# Fitting an antibody to a DsrE/DsrF family protein

The surface this antibody Fv covers runs from an acidic helix, across strands bearing arginines and a tyrosine, to an exposed loop and a partly hydrophobic helix. It belongs to an intracellular sulfur oxidation DsrE/DsrF family protein from Alcaligenes.

Target: MSTRVLLHAPTPDALERARSNARNLLKDIPDAQIRIIVNAQAVKTCIQGAEDECDTYTYLCPNTLRNQALQAPERFQTLGQGAITALVQLQAENWLYIRA

Starting design: VH: QVQLVESGGGVVRPGRSLRLSCAASGFTLKWKDANWVRQAPGKGLEWVAYISFNGRVKYYRDSVKGRFTISRDDSKNTLYLQMNSLRTEDTAVYYCARQGPPPVDPEGGNNLRIVWGLGTTVTVSS VL: DIVMTQSPLSLSVTPGEPASISCRSSQSVYKFLGNELLDWYLQKPGHSPQLLIYLASNRASGVPDRFSGSGSGTEYTLKISRVEAEDVGVYYCMQDDDFLLTFGQGTKLEIK

A model of the two together, with the target as the first chain:
């Protein structure tokens, strides 16, 4: 089973660290499966910022998008549930949790 | 309507080259990962190559590594497979396939499913 | 590397009778938000593969309800409750482990 890692980014600073951590982890473990989970204040920063190669495995909290009337670009995924619920489910599914 | 159409197949001798194209319509290939999959006559499906949405990550099955190159041109909505130093064992129908990201919702409208092309036949024989 | 093993490799079925195809993965099939990333395809003679079941148990659009998928972990099953003539072809399970697609060997279904 390949290494499965969640990088949780609830703040703009955490988002920047999560992207750097993801890139570094992939250099060390090229077959690692990484998901960046973005909620709270990081959502707006994420969708309004420049494109990043990590965007294809970045998942946005739908509650934040709805509450702030934001629309996510196509390159992101939107979770079907709130980010905290998704994080709980994923940890039960053997994903390693890291708060960035 | 989402559709993938391959072209560029043909009959060639061993050692020659072919370039396959896969034209996407009904969706933008940008932001989608893509694959080539092949099927030799009378055999099963075999993954060949992968390219990420931005073209930075590419993977190849070992038997084609160094000989085949996957690429994309998002401005033409097209995926390519450059096949060099072709061998008889490369004879197959080649399919392109769009790969959606892991799904968050299994019901209605999800982009999980792999969209397959129609296939193009490559025959390598002397 | 992940190996997907199908059983049986060939079936000959009397019309109206059930059929069952198993798929075993050498490693647990990857799970994401409650969904196991295992699909079933049917390739009818002379055609490209067509999605039949996705996420282990969900029928694709237009697939009759006589088809069902089940399983978890390393063991998955496709069942046809009543085989019809149009069901002939080769059935493949497929695992999507992020970047790589891994197929089973295929199960050929014929009408007796």
């Amino acid at each position: 089973m390949s290494t499965r890692v969640l990088l949780h980014a609830p703040t703009p600073d955490a988002l920047e660290r999560a992207r750097s951590n993801a890139r570094n982890l992939l250099k060390d473990i090229p077959d690692a499966q990484i998901r960046i989970i973005v909620n709270a204040q990081a959502v707006k920063t994420c969708i309004q910022g420049a494109e990043d190669e990590c965007d294809t495995y970045t998942y946005l909290c739908p509650n934040t998008l709805r509450n702030q009337a934001l629309q996510a670009p196509e390159r992101f995924q939107t979770l079907g549930q709130g980010a905290i619920t998704a994080l709980v489910q994923l940890q039960a599914e053997n994903w390693l949790y890291i708060r960035a | 309507q989402v559709q993938l159409v391959e072209s560029g197949g043909g009959v060639v001798r061993p050692g020659r080259s072919l370039r396959l194209s896969c034209a996407a319509s009904g969706f933008t290939l940008k932001w989608k990962d893509a694959n080539w999959v092949r099927q030799a006559p009378g055999k099963g499906l075999e993954w060949v190559a992968y390219i990420s949405f931005n073209g930075r990550v590419k993977y190849y099955r070992d038997s084609v590594k160094g000989r085949f190159t996957i690429s994309r041109d998002d401005s033409k909505n097209t995926l390519y497979l450059q096949m060099n130093s072709l061998r008889t064992e490369d004879t197959a129908v080649y399919y392109c396939a769009r790969q959606g990201p892991p799904p968050v919702d299994p019901e209605g409208g999800n982009n999980l499913r792999i969209v397959w092309g129609l296939g193009t036949t490559v025959t390598v024989s002397s | 590397d992940i190996v997907m093993t199908q059983s049986p490799l060939s079936l000959s079925v009397t019309p109206g009778e059930p059929a069952s195809i198993s798929c075993r993965s050498s490693q647990s099939v990857y799970k994401f938000l409650g969904n196991e990333l295992l699909d079933w395809y049917l390739q009818k003679p002379g055609h490209s593969p067509q999605l039949l079941i996705y996420l282990a148990s969900n029928r694709a659009s237009g697939v009759p309800d006589r088809f069902s998928g089940s399983g978890s972990g390393t063991e998955y099953t496709l069942k046809i409750s009543r085989v019809e003539a149009e069901d002939v072809g080769v059935y493949y399970c497929m695992q999507d482990d992020d970047f790589l697609l891994t197929f089973g060997q295929g199960t050929k279904l014929e009408i007796k």

All structures and outcomes here come from computation, not measurement. Binder residues are marked heavy or light, and numbering is sequential along each chain. Each step starts from the best design so far.

## The strands and the acidic helix

Problem: What does lengthening an acid with light Asp98Glu do?

Solution: It is predicted to be neutral, so aspartate stays. Either CDR-L3 acid touches target Gln33 and pairs with target Arg35.

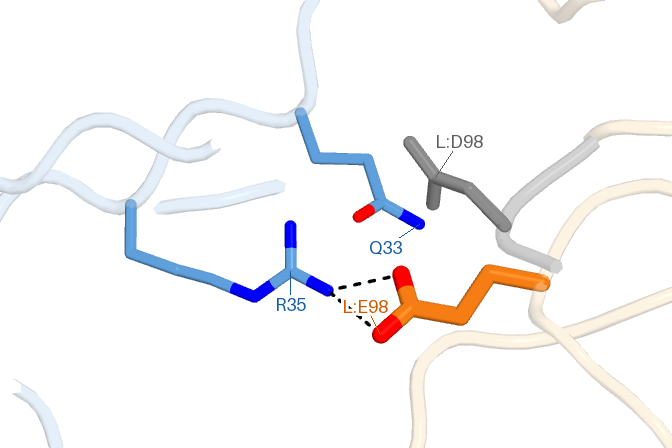
Light Asp98Glu beside target Gln33 and Arg35, with the old side chain gray, the new orange and the target blue. Here and below, any dashes link polar atoms that lie close in one sampled model; a bond that most other predictions lack is treated as absent in the text.

Problem: How do heavy Trp31Phe and Asp105Asn fare?

Solution: They give a better predicted binder and are kept. The smaller CDR-H1 ring shifts from target Glu51 and Arg75 to Asp52 and Glu53, while the now uncharged CDR-H3 residue reaches target Gly80. Either could be responsible.

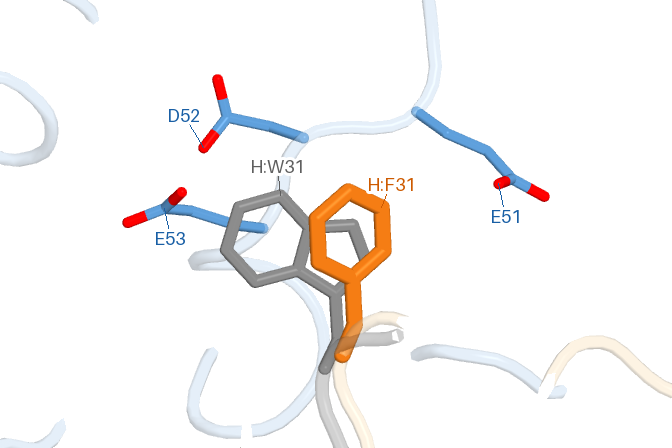
Heavy Trp31Phe near target Glu51, Asp52 and Glu53, with the old binder overlaid on the new pose.

Problem: What about larger side chains, heavy Asn54Tyr and light Phe99Trp?

Solution: The pair is predicted to be neutral and is dropped. Tyrosine meets target Leu26 and hydrogen-bonds to the Pro30 backbone, while tryptophan trades target Asp31 for Arg35. New contacts need not improve a design.

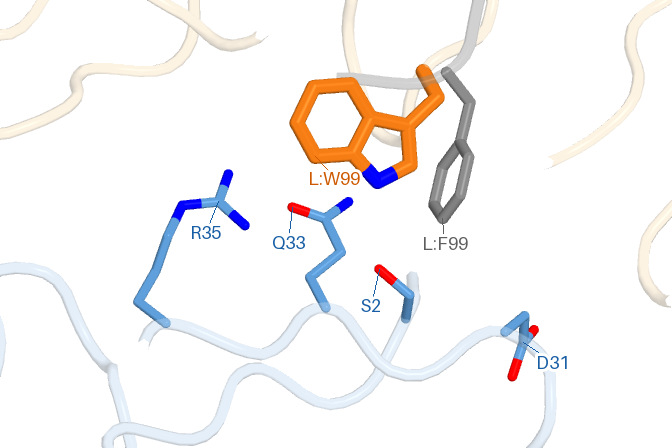
Light Phe99Trp near target Asp31, Gln33 and Arg35.

## The exposed loop and its neighbors

Problem: What follows from heavy Asn105Val with light Leu33Asp?

Solution: They are expected to hurt greatly and are discarded. The antibody can no longer be placed reliably. The leucine lies against target Ala86, Gln89 and Leu90, where burying a charge is probably costly, though valine may contribute.

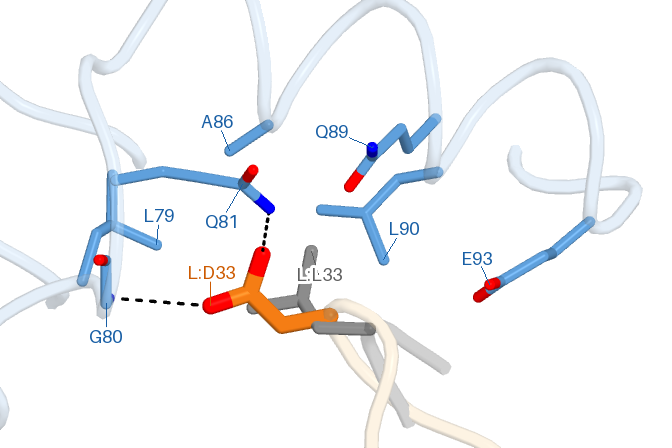
Light Leu33Asp near target Ala86, Gln89 and Leu90.

Problem: Do hydroxyls suit CDR-H3, as in heavy Pro103Ser and Val104Thr?

Solution: Together they are predicted to be beneficial and carry forward. Threonine exchanges valine's packing against target Tyr59 and Leu79 for a hydrogen bond to the Gly80 backbone. Serine, like proline, only grazes target Gln77.

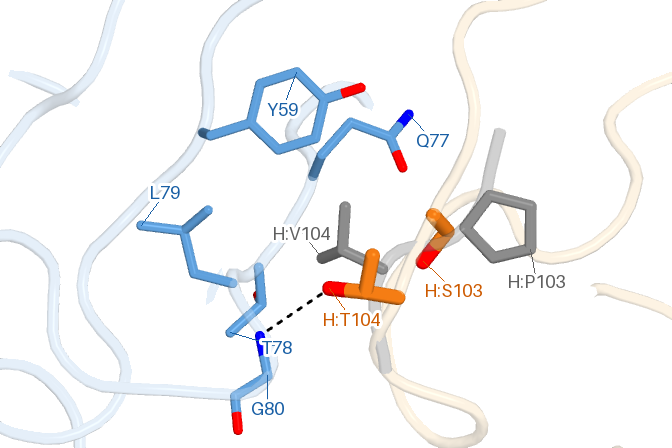
Heavy Val104Thr and Pro103Ser near target Tyr59, Gln77, Leu79 and Gly80.

Problem: What happens with heavy Pro102Val and light Leu33His?

Solution: This is a far poorer predicted binder and is set aside. No dependable pose emerges. Proline's backbone bond to target Tyr59 and leucine's packing against target Ala86 and Leu90 are both at stake.

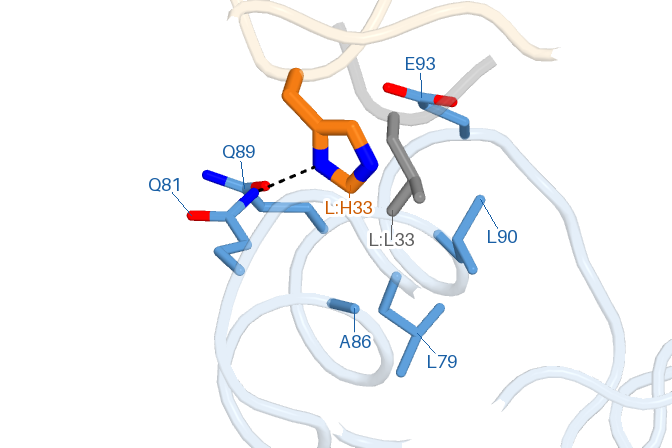
Light Leu33His near target Ala86, Leu90 and Glu93.

Problem: Suppose heavy Phe31Trp and Asn105Asp restore the original residues, alongside heavy Asn110Glu?

Solution: The combination is predicted to be deleterious and is dropped. Tryptophan adds contact with target Thr56, but aspartate loosens from target Gly80 and glutamate finds no steady partner. Light Asp98 also loses its salt bridge to target Arg35.

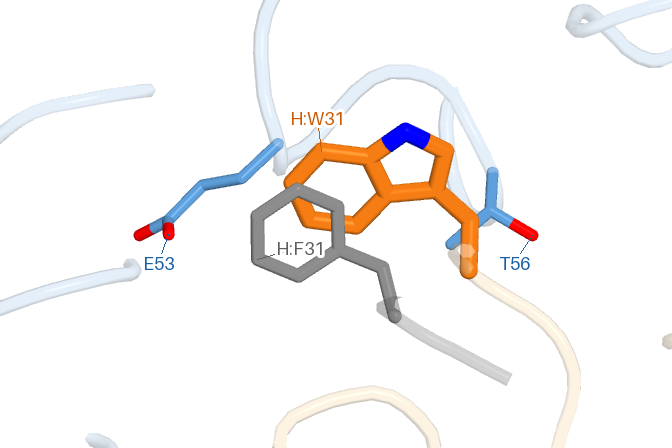
Heavy Phe31Trp beside target Glu53 and Thr56.

Problem: Does removing a charge with light Asp98Ser matter?

Solution: Predicted binding is about the same, and aspartate remains. A hydrogen bond replaces the salt bridge to target Arg35, suggesting that a polar partner suffices.

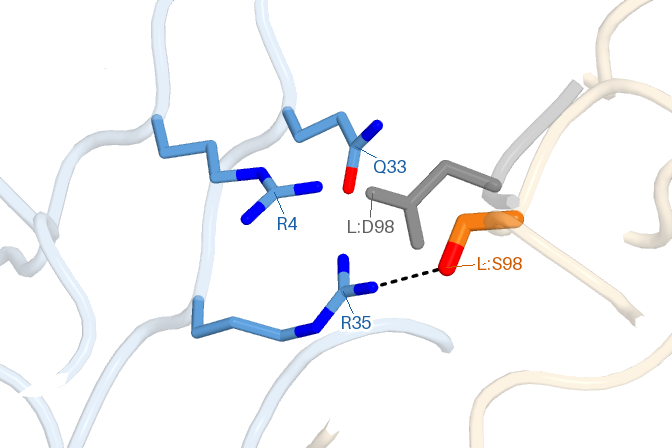
Light Asp98Ser near target Arg4, Gln33 and Arg35.

Problem: What do heavy Gly108Gln and Leu112Lys do at positions lacking steady contact?

Solution: They are expected to help, and both stay. Glutamine rests against target Gln77 and hydrogen-bonds to the Phe76 and Thr78 backbone, a natural role for an amide. Lysine only brushes target Glu74.

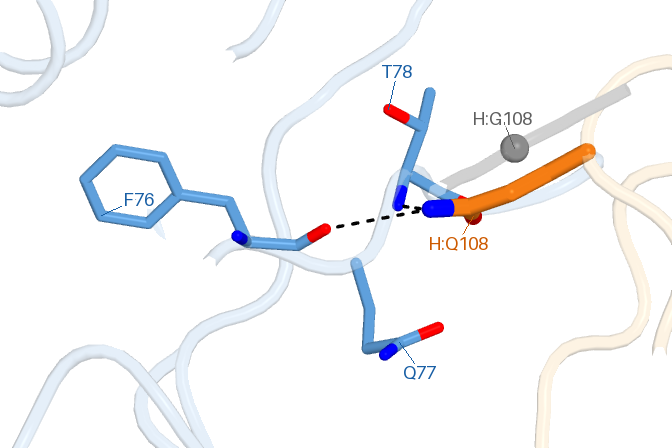
Heavy Gly108Gln beside target Phe76, Gln77 and Thr78.

Problem: How does light Leu33Tyr fare alone?

Solution: It is predicted to be strongly deleterious, so leucine stays. The model finds no convincing bound arrangement. This step isolates the position, suggesting that the site at target Ala86 and Leu90 suits a branched aliphatic group better than a long ring with a polar tip.

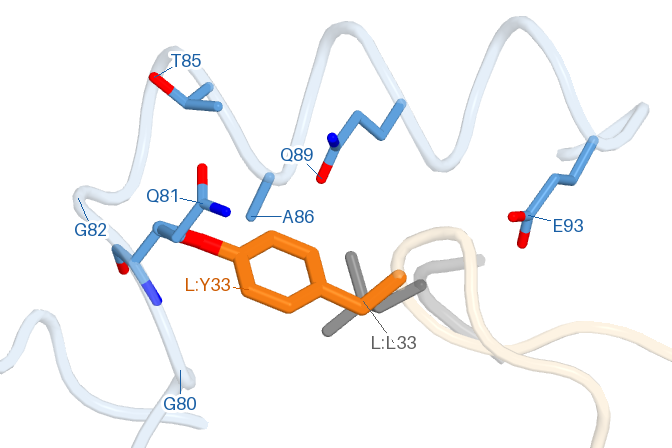
Light Leu33Tyr near target Ala86, Gln89 and Glu93.

## The center and the acidic edge

Problem: What comes of heavy Phe31Arg, Arg56Phe and Gln108Leu?

Solution: They make a poorer predicted binder and are dropped. The new arginine pairs with target Glu51, and the new phenylalanine meets target Leu26 and Lys27. Leucine, however, cannot make glutamine's hydrogen bonds, a loss that may outweigh those gains.

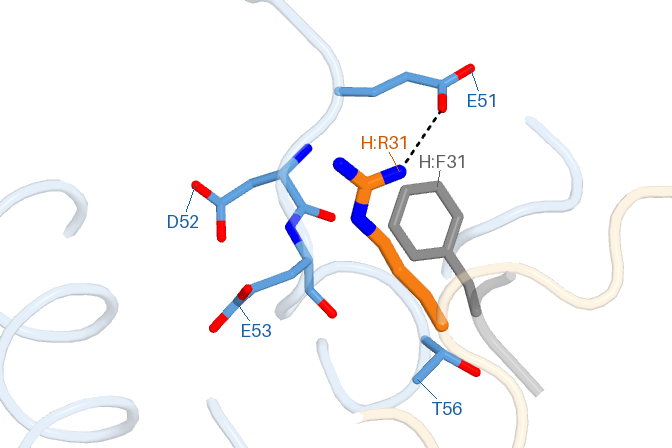
Heavy Phe31Arg near target Glu51, Asp52 and Glu53.

Problem: And heavy Pro101Phe with Thr104Ser?

Solution: These are expected to hurt, and neither stays. The ring reaches beyond target Thr56 to Arg35 and Tyr57, and serine meets target Leu79. Meanwhile heavy Gln108 loses its hold on target Phe76 and Gln77, possibly the greater cost.

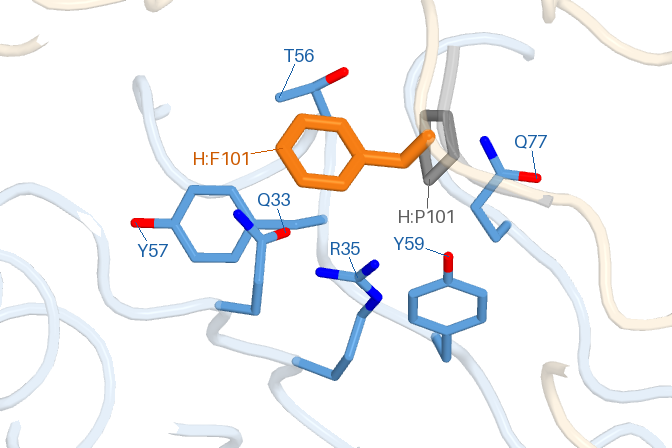
Heavy Pro101Phe near target Arg35, Thr56 and Tyr57.

Problem: Where do heavy Gly100Asp, Pro101Tyr and Asn110Glu lead?

Solution: They yield a better predicted binder, now the best design so far. Tyrosine spans target Arg35, Thr56, Tyr57 and Gln77, where proline touches only Thr56. Aspartate hydrogen-bonds to target Gln77 despite the like charge of nearby Glu74, while the new glutamate stays unengaged. Heavy Lys30 and Lys32 gain salt bridges to target Glu51 and Glu74. No single replacement can claim the credit.

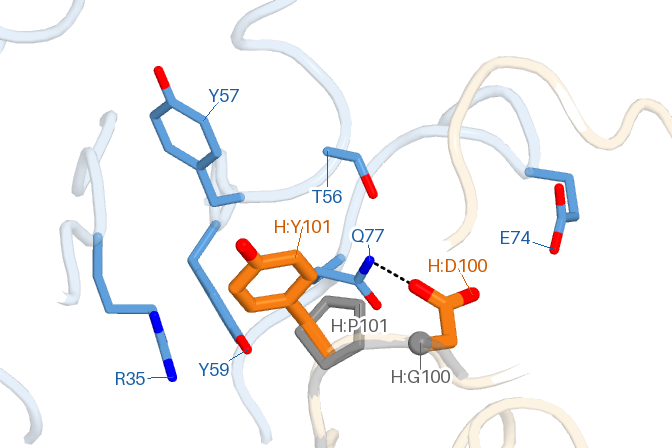
Heavy Pro101Tyr and Gly100Asp near target Arg35, Tyr57, Glu74 and Gln77.

Problem: What does trimming CDR-H1 with heavy Asp33Ala do?

Solution: It is predicted to be beneficial and is kept. Neither residue steadily touches the target, so direct contacts do not explain this. Shedding negative charge may ease the approach to an acidic surface.

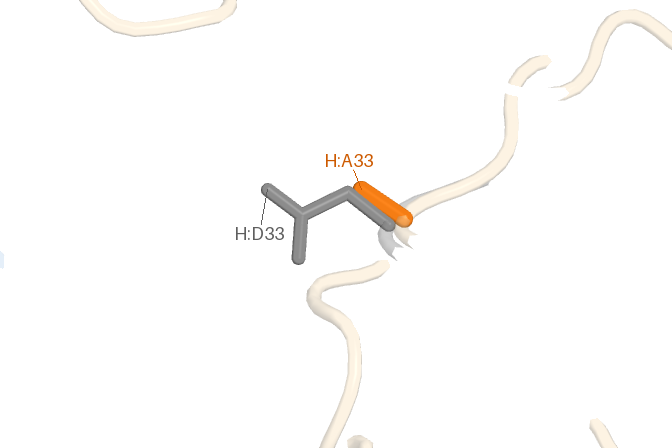
Heavy Asp33Ala, with no target residue close enough to draw.

## CDR-H3 and CDR-L1

Problem: How do heavy Ser103Asn and Asn105Ile affect the design?

Solution: They are expected to hurt badly and are rejected. Hydrogen bonds to the backbone of target Thr78 and Leu79 disappear, as does the salt bridge from heavy Lys32. Isoleucine still lies against the loop, but packing apparently cannot compensate.

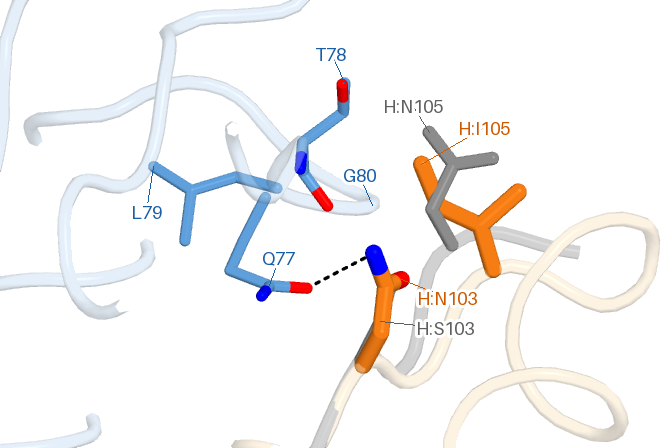
Heavy Asn105Ile and Ser103Asn along target Gln77 through Gly80.

Problem: What about heavy Arg56Ala and Tyr101Pro with light Gly34Ser?

Solution: The result is a much poorer predicted binder and is discarded. Proline gives up packing against target Arg35 and Gln77, though its backbone bonds to the latter, and heavy Lys30 loses its salt bridge. Alanine removes only a glancing contact and serine keeps the backbone bond to target Glu93, so the lost ring is a plausible but unproven cause.

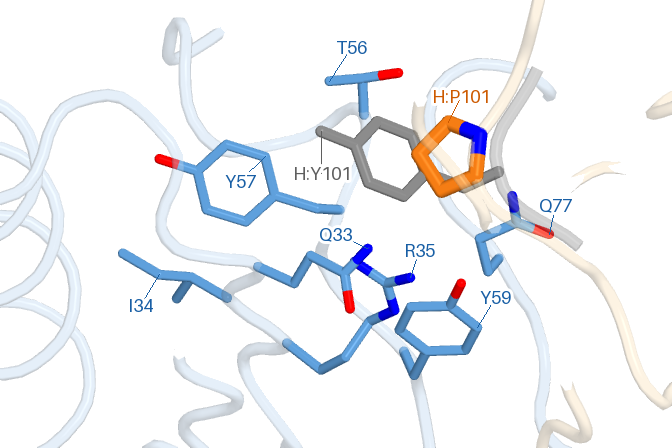
Heavy Tyr101Pro near target Arg35, Thr56, Tyr57 and Gln77.

Problem: What is the effect of light Phe32Met and Asp97Ser?

Solution: They are predicted to be deleterious and are dropped. Phenylalanine fits among target Arg35, Tyr59, Leu90 and Trp95, whereas flexible methionine retains only Tyr59. Serine forfeits the salt bridge to target Arg4.

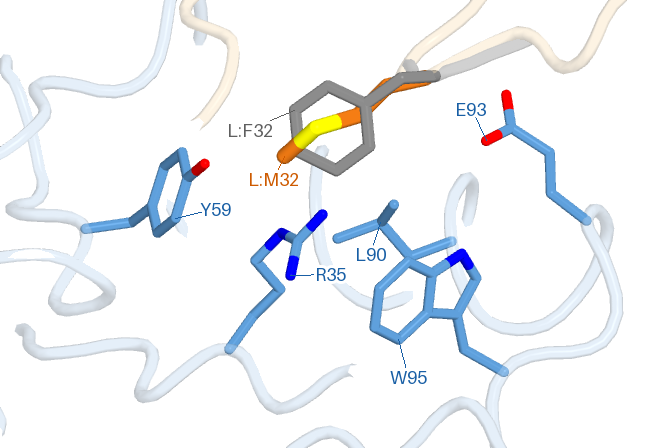
Light Phe32Met near target Arg35, Tyr59, Leu90 and Trp95.

Problem: How do heavy Ser103Glu and Asn105Ser fare?

Solution: They are expected to hurt and are not kept. Glutamate preserves the bond to the target Thr78 backbone, but the shorter residue at heavy 105 loses its bond to target Leu79. Heavy Gln108 also lets go of the loop, suggesting that these contacts support one another.

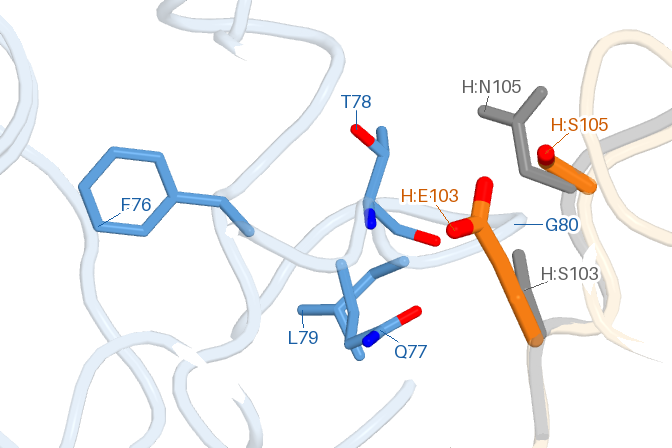
Heavy Asn105Ser and Ser103Glu along target Phe76 through Gly80.

## The whole interface

The best design overall, a far better predicted binder than the start, carries heavy Trp31Phe, Asp33Ala, Gly100Asp, Pro101Tyr, Pro103Ser, Val104Thr, Asp105Asn, Gly108Gln, Asn110Glu and Leu112Lys. Its light chain is unchanged.

Final design: VH: QVQLVESGGGVVRPGRSLRLSCAASGFTLKFKAANWVRQAPGKGLEWVAYISFNGRVKYYRDSVKGRFTISRDDSKNTLYLQMNSLRTEDTAVYYCARQDYPSTNPEQGENKRIVWGLGTTVTVSS VL: DIVMTQSPLSLSVTPGEPASISCRSSQSVYKFLGNELLDWYLQKPGHSPQLLIYLASNRASGVPDRFSGSGSGTEYTLKISRVEAEDVGVYYCMQDDDFLLTFGQGTKLEIK

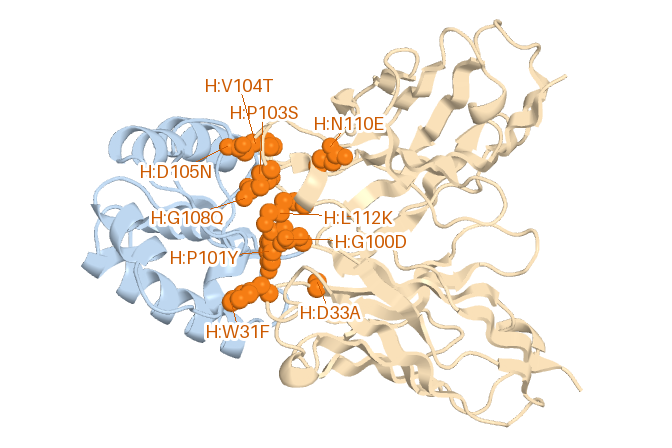
The final complex, with the target pale blue, the binder pale orange and side chains differing from the start as orange spheres.

The predictions favor a hydrophobic anchor, with light Phe32 and Leu33 around target Leu90. Along target Phe76 through Leu79, they favor polar side chains that reach exposed backbone: heavy Ser103, Asn105 and Gln108. Between these regions, the favored design sets aromatic heavy Tyr101 against target Arg35 and Tyr57, with heavy Phe31 against target Thr56. At the edges, heavy Lys30, Lys32 and Lys112 meet target acids, while light Asp97 meets target Arg4. Most of these preferences rest on combined replacements.

Light position 98 tolerates each polar residue tried. The predictions disfavor charge or rings at light 33, and combinations that gain packing at the expense of hydrogen bonds to the target loop.